A histidine in a loop of the target lies against the first helix of a 94-residue minibinder, while a neighbouring leucine and a helical stretch of the target meet the binder's third helix. The target is an Activator of Hsp90 ATPase homologue 1/2-like C-terminal domain-containing protein from Pseudomonadota.

Target sequence: MTQSFELNTLIDAPAPVVWDSLVHTEKMKVWMGEPEMEIEIETDWKVGNPLVVSGIHHLRFRNIGVVLAFKHMERLSYTHLSSLSRLPDEPGNFTTLTFSLTPQGEATSLTLMVAGFPTVSIFKHLQFYWAGTLGVLKQFAERCYCCGA

Starting binder: SEQEEENKREYERAVRDIEKHIRKLLERVDKLLPYANEEFNRLLKELLEKIKALLKFLKKNENKPLSEVDDEVMRRVWEIEDVFFEMLDVAAAN

Structure prediction before any mutation:
């Protein structure tokens, strides 16, 4: 499959706050899922190095990938393959996520592009997940900014 | 034994999480019913049969450590989710 999807949201917080929410691992644990998922994130954000997200979603899961871009307050990109898909660790089975930030006054336009889906099933699972999660990220970043956190 | 009781607790927690997930999926399906057509109803029947089969599988294996069945459970949950996503597409097109 060569499908892709794009999600856009306007976050009422400046780019530094949005970027920090997006890449700070302790903050990621909060917006990427529910507390009972016990999400752990392993990364140094160096291009070429692993990004691993693990936790419990009914059963233990492990999402693996490689950092493709880490451009402060501009762009974050990485590849992704979840153990939940049960696909083998092969290059053709990874998707690519790219977050782009554009300042708009006191707000930030955040765009997520996801591409390179090996199956329609994975496309639909990721689309459903990110449609909800991007909104959670927006609310998180706005709370951090609005309330002085 | 303590190990057997811990295995049972872990299994029961996974079942409760899955049952909660299924209830949430069915609540979402309920909200789609105004958009149902013949294809949607076919998928709903498939969804309910797969859910029933999963719950039966979980009950049948309740005395096993979760690790013996987790891959099959994961596969079955993923399949149920695939049917649900197809139902979303059908409802959106209608």
């Amino acid at each position: 499959m060569t499908q892709s999807f794009e999600l856009n949201t306007l976050i009422d917080a400046p780019a530094p706050v949005v970027w920090d929410s997006l890449v700070h691992t302790e903050k990621m644990k909060v917006w990427m899922g529910e507390p009972e998922m016990e999400i752990e994130i392993e990364t140094d954000w160096k291009v070429g190095n692993p990004l691993v997200v693990s936790g419990i979603h009914h059963l233990r899961f492990r999402n693996i990938g490689v950092v493709l871009a880490f451009k402060h307050m501009e762009r974050l990109s990485y590849t992704h393959l979840s153990s939940l898909s049960r696909l083998p660790d092969e290059p053709g089975n990874f998707t690519t996520l790219t977050f782009s930030l554009t300042p708009q006054g006191e707000a930030t336009s955040l765009t997520l592009m996801v591409a390179g889906f090996p199956t329609v099933s994975i496309f639909k699972h990721l689309q459903f997940y990110w449609a909800g999660t991007l909104g959670v990220l927006k609310q998180f970043a706005e709370r951090c900014y609005c309330c002085g956190a | 034994s303590e190990q057997e009781e811990e295995n049972k607790r872990e299994y029961e927690r996974a079942v409760r999480d899955i049952e909660k997930h299924i209830r949430k999926l069915l609540e979402r399906v309920d909200k789609l019913l105004p958009y149902a057509n013949e294809e949607f109803n076919r998928l709903l029947k498939e969804l309910l049969e797969k859910i029933k089969a999963l719950l039966k599988f979980l009950k049948k294996n309740e005395n096993k450590p979760l690790s013996e069945v987790d891959d099959e459970v994961m596969r079955r949950v993923w399949e149920i989710e695939d049917v649900f996503f197809e139902m979303l597409d059908v409802a959106a097109a209608n």

All structures and changes in binding described here are computed, not measured in a laboratory. Each variant carries one binder mutation and is compared with the incumbent, the best design so far.

Binder F84, on helix 3, rests against target F128. Would the F84R variant be predicted to bind less well than the starting design?

Result: Yes, less well. The arginine only grazes F128, and binder L88 loses its contact with that ring too. A flexible, charged side chain is probably a poor substitute in this hydrophobic cluster.

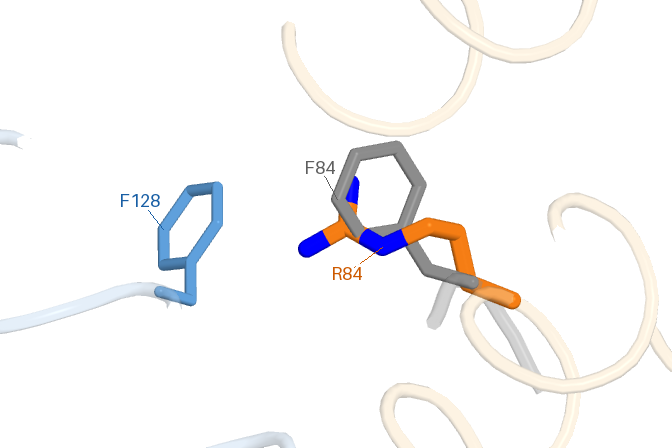
F84R beside target F128, with the old side chain in gray, the new one in orange and target residues in blue. Each close-up shows one of several predicted models, with close polar atoms joined by dashes; the text goes by what most predictions agree on, which may be fewer bonds.

Binder E81, on helix 3, lies against target H125 and hydrogen-bonds to it. What is the expected outcome of E81Q?

Result: Binding is likely comparable to the incumbent's. Glutamine still touches H125 without the hydrogen bond, while binder W78 loses target I122 and binder L88 loses target F128. The glutamate's charge and bond apparently add little.

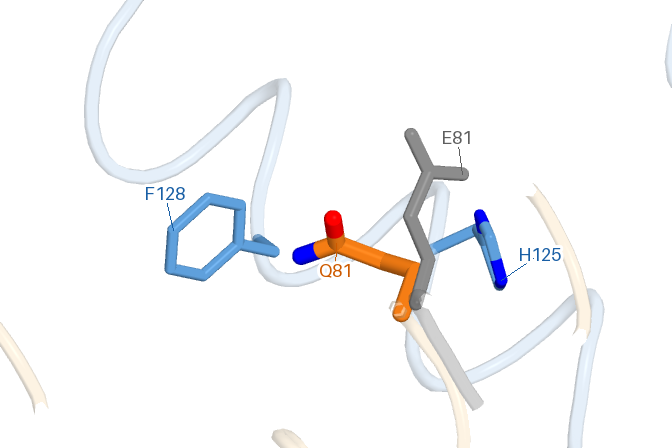
E81Q with target H125 and F128.

Binder H21, on helix 1, sits against the loop histidine, target H58. Does H21N sacrifice predicted binding strength?

Result: No, strength is preserved in the model. Asparagine keeps the H58 contact, although binder V73 loses touch with target L59. A small polar side chain seems sufficient, but with no gain the incumbent stays.

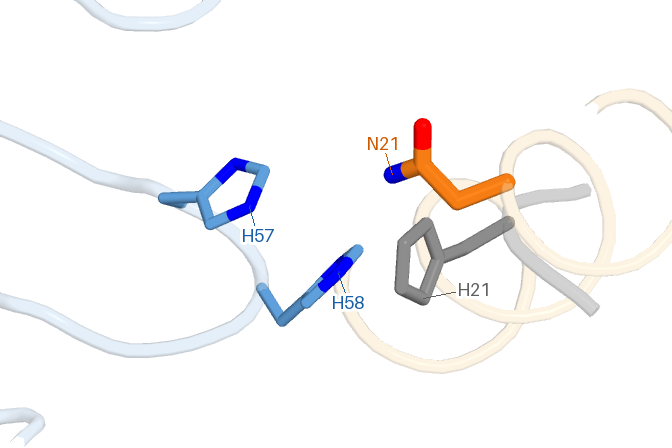
H21N with target H57 and H58.

Binder L66, on helix 3, leans on target L59. Would L66G be expected to bind less well than the incumbent?

Result: Yes, predicted binding weakens. Glycine makes no consistent contact with the target. The likely cost is the lost hydrophobic pairing of the leucines, and glycine may also loosen the helix.

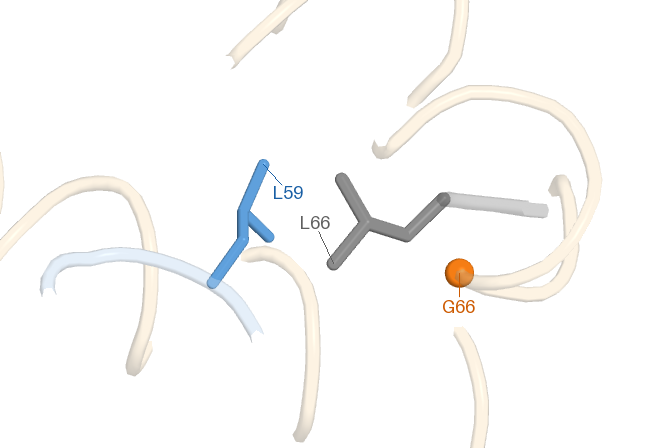
L66G with target L59.

Binder D89, near the end of helix 3, forms a salt bridge with target K124. How is D89Q expected to compare with the incumbent?

Result: Binding is likely much impaired. The neutral glutamine hardly reaches K124, and the salt bridge is gone. With other contacts unchanged, this charge pair appears to be an important anchor.

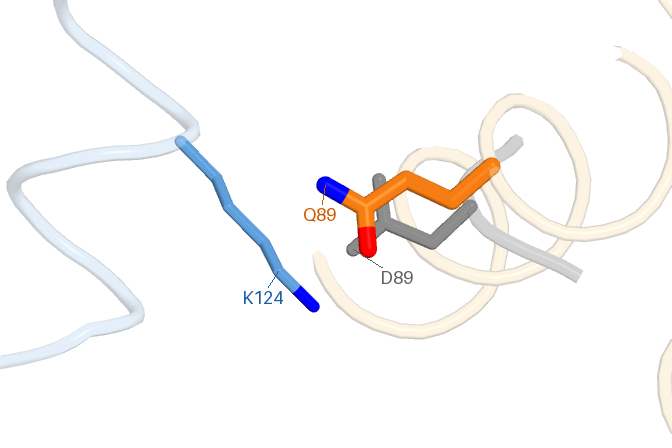
D89Q with target K124.

Binder M74, on helix 3, nestles among target L59, L84 and R86. Does M74I give up binding strength in the model?

Result: No, predicted strength improves, and M74I is carried forward. Isoleucine touches the same residues, so the contacts alone do not explain the gain. Its stiffer, β-branched side chain may fit this hollow more snugly.

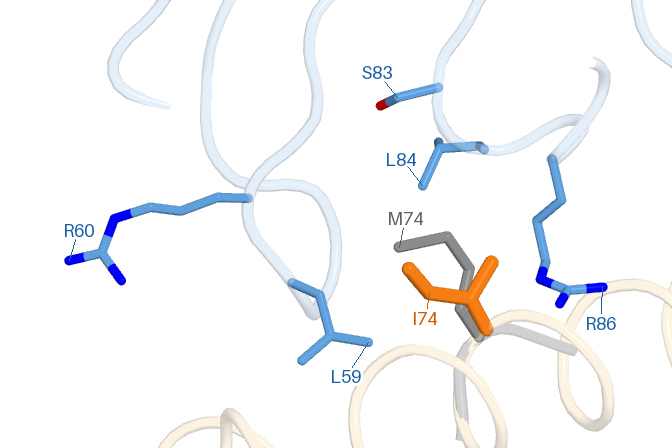
M74I with target L59, R60, S83, L84 and R86.

In the new incumbent, binder E81 touches target H125 without a hydrogen bond. Would E81D be predicted to bind less well?

Result: No, it is predicted to bind far better, and E81D joins M74I in the incumbent. Aspartate both touches H125 and hydrogen-bonds to it. Elsewhere, binder R13 reaches target I56, binder D70 forms a salt bridge with target R86, and binder I74 meets target H58. Binder V73 loses target L59, and binder W78 loses its hydrogen bond to target S121.

Since glutamate and glutamine performed alike, length may be what matters: a shorter side chain could let the whole binder settle differently.

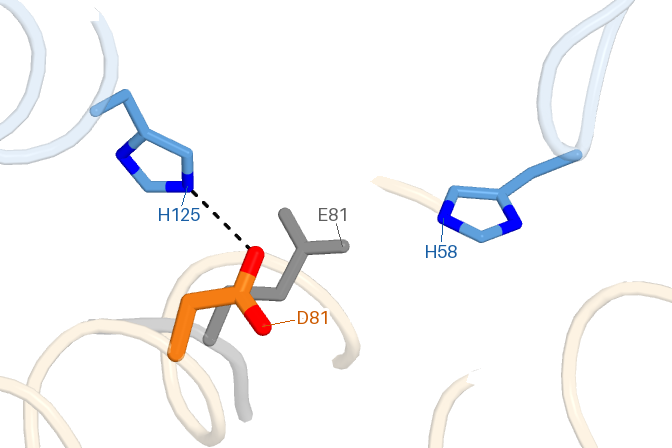
E81D with target H58 and H125.

Binder R28, on helix 1, lies against target F128. What binding outcome is expected for R28L?

Result: Likely comparable to the incumbent, which stays. Leucine only brushes F128, suggesting that the arginine's contact contributes little.

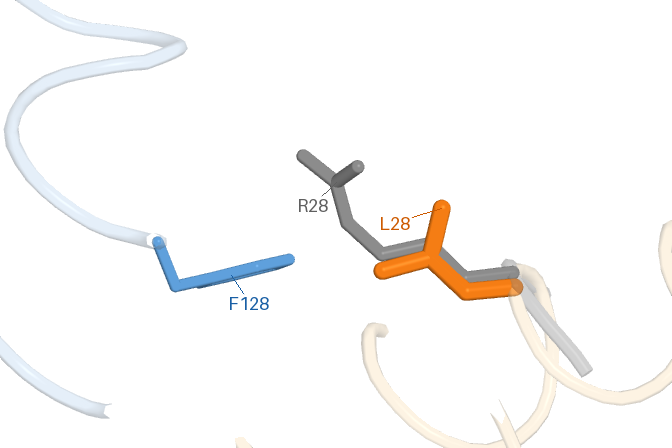
R28L with target F128.

Valine is shorter still than the binder arginine that reaches target F128. Does R28V sacrifice predicted strength?

Result: No, computed strength holds, and R28 is retained. Valine has no lasting contact with the target. Both substitutions suggest that position 28 is peripheral, probably because helix 3 already covers F128.

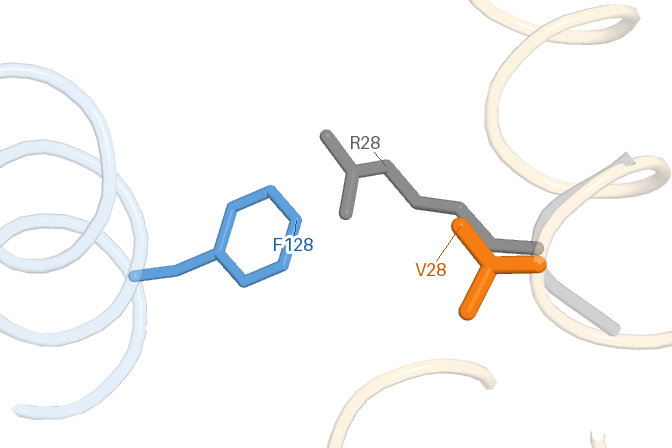
R28V with target F128.

Binder H21 still rests on target H58. Would H21Y be expected to bind less well than the incumbent?

Result: Yes, the prediction is weaker. Tyrosine keeps the H58 contact, but binder I74 loses its own, while binder D71 presses closer to target R86. Given that asparagine was tolerated earlier, the larger ring may crowd the space around H58.

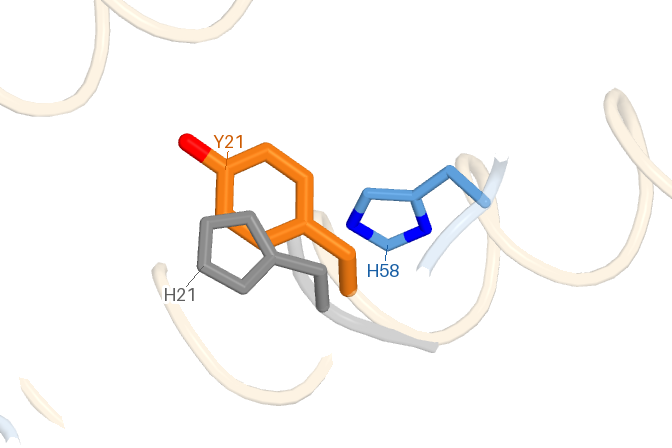
H21Y with target H58.

Binder D70, on helix 3, touches target L59 and forms a salt bridge with target R86. What is the expected effect of D70M?

Result: Binding is likely far weaker than the incumbent's. Methionine keeps the L59 contact but cannot pair with R86. Binder D71 loses its salt bridge to that arginine as well, and the positively charged binder R75 comes against it. R86 seems to need acidic partners, and a more hydrophobic neighbour for L59 does not compensate.

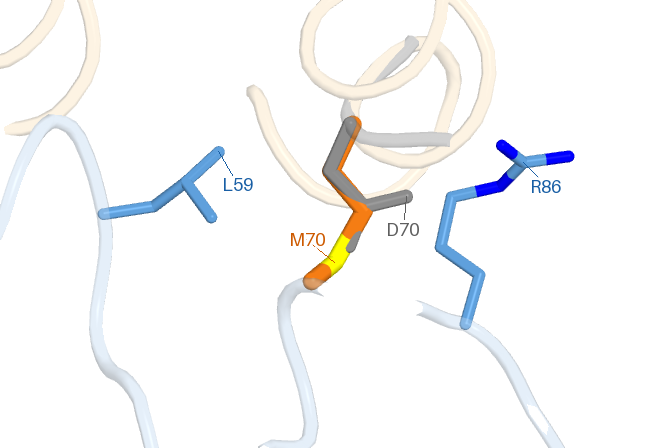
D70M with target L59 and R86.

Binder I74 contacts target H58, L59, L84 and R86. Does I74L cost binding strength in the model?

Result: Yes, predicted strength falls. Leucine keeps L59, L84 and R86 but misses H58, and the salt bridge from binder D70 to target R86 disappears. Isoleucine has outperformed both methionine and its own isomer, which points to shape, particularly branching near the backbone.

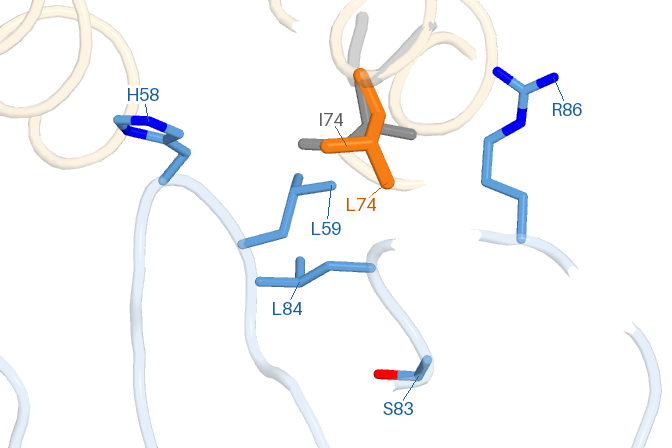
I74L with target H58, L59, S83, L84 and R86.

The incumbent retains binder L66 against target L59. Would L66Y be predicted to bind less well?

Result: Yes, less well. Tyrosine touches target H58 and L59 and hydrogen-bonds to the H58 backbone. Binder D71 and R75 both press against target R86, but binder D70 loses its salt bridge there. The bulky ring may gain local contacts by disturbing that charge pair. With glycine also worse, a medium-sized hydrophobic residue seems the best fit.

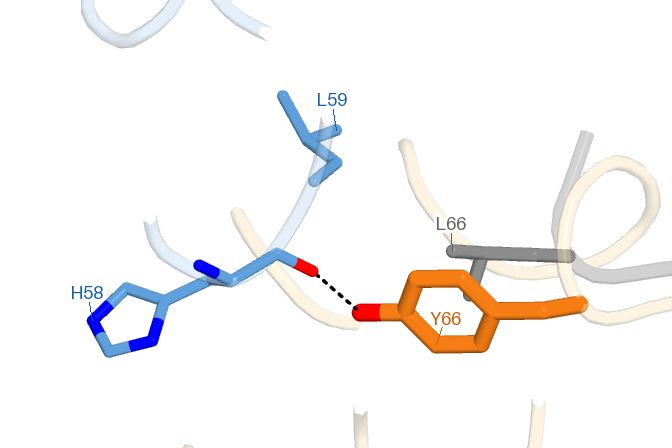
L66Y with target H58 and L59.

Binder A14, on helix 1, only skims target H58. How is A14Y expected to fare against the incumbent?

Result: Binding is likely severely impaired. Tyrosine lies against target H58 and L59, but binder R13 loses its hold on the target: the hydrogen bond to the E36 backbone, the salt bridge with E38 and the contact with I56. The large ring probably wedges this part of helix 1 away.

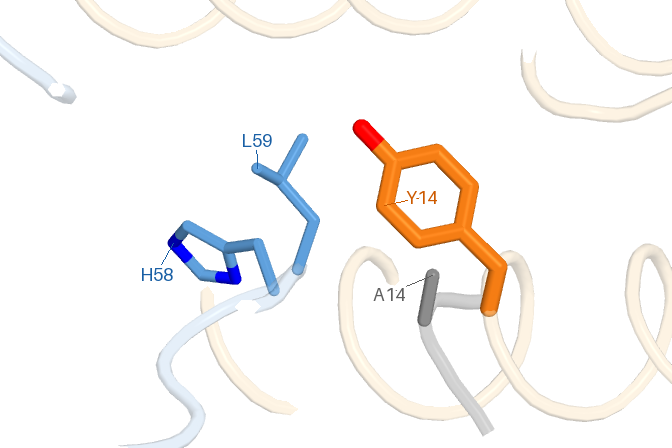
A14Y with target H58 and L59.

Binder D17, on helix 1, touches target H58 and hydrogen-bonds to both its backbone and its side chain. Does D17H sacrifice predicted strength?

Result: Yes, modelled binding weakens. The histidine leaves H58 and touches target E36 and I56 instead. Binder R13 loses its bonds to target E36 and E38 and ends up near the like charge of target R60. Losing the aspartate's grip on the loop plausibly unsettles its neighbour too.

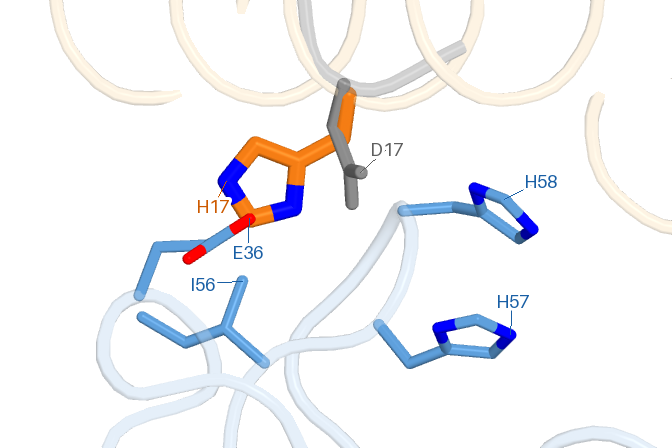
D17H with target E36, I56, H57 and H58.

Threonine offers a hydroxyl in place of the binder carboxylate that engages target H58. Would D17T be expected to bind less well than the incumbent?

Result: Yes, predicted binding declines. Threonine keeps contact with H58 and the side-chain hydrogen bond, but loses the backbone one. Both replacements give up that bond, suggesting that aspartate suits the loop because its carboxylate can engage backbone and ring together.

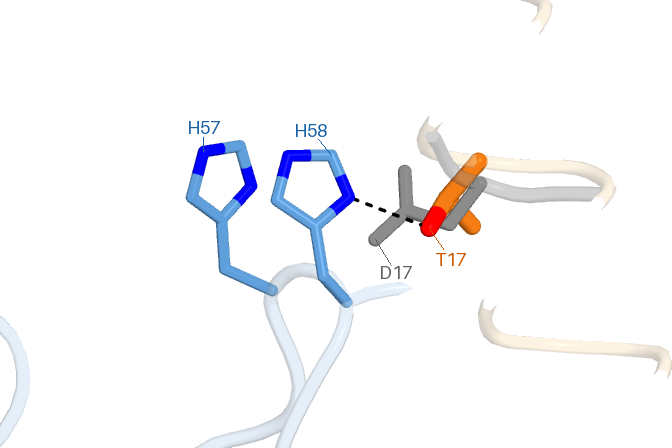
D17T with target H57 and H58.

The best design overall carries M74I and E81D and is predicted to bind far better than the starting design.

Final binder: SEQEEENKREYERAVRDIEKHIRKLLERVDKLLPYANEEFNRLLKELLEKIKALLKFLKKNENKPLSEVDDEVIRRVWEIDDVFFEMLDVAAAN

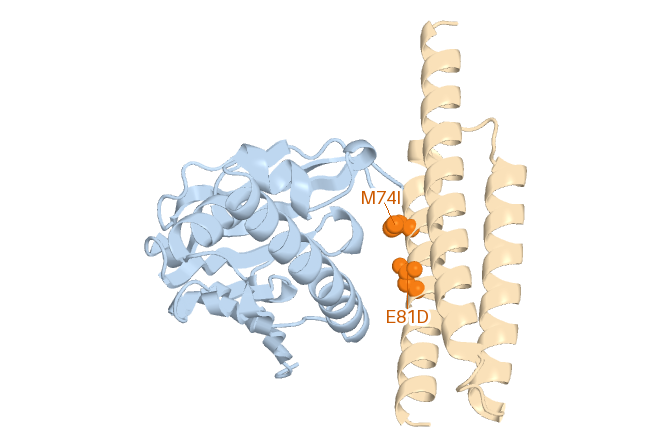
The final complex, with the target in pale blue, the binder in pale orange and the side chains that differ from the start as orange spheres.

For this target, the predictions favor a hydrophobic strip on binder helix 3, supported by well-placed acids. They prefer leucine at 66 against target L59, isoleucine at 74 among target H58, L59, L84 and R86, and phenylalanine at 84 against target F128. Aspartates serve at 70 for target R86, at 81 for target H125 and at 89 for target K124. Binder D71, W78, D82, F85 and L88 also line the modelled interface, although none was mutated.

On binder helix 1, the predictions favor aspartate at 17 to hold target H58, a small residue at 14, and histidine or asparagine at 21. This leaves binder R13 able to reach target E36, E38 and I56. Binder K20 and K24 form salt bridges with the target's acidic E34, and K20 with E36 as well, but these were not tested. Position 28 appears tolerant.

The predictions disfavor removing the negative charge at binder 70 or 89, replacing the aspartate at 17, putting arginine at 84 or glycine at 66, and placing tyrosine at 14, 21 or 66. Around the target's H58 loop, added bulk tends to displace existing interactions, so compact side chains that fit closely are expected to do better.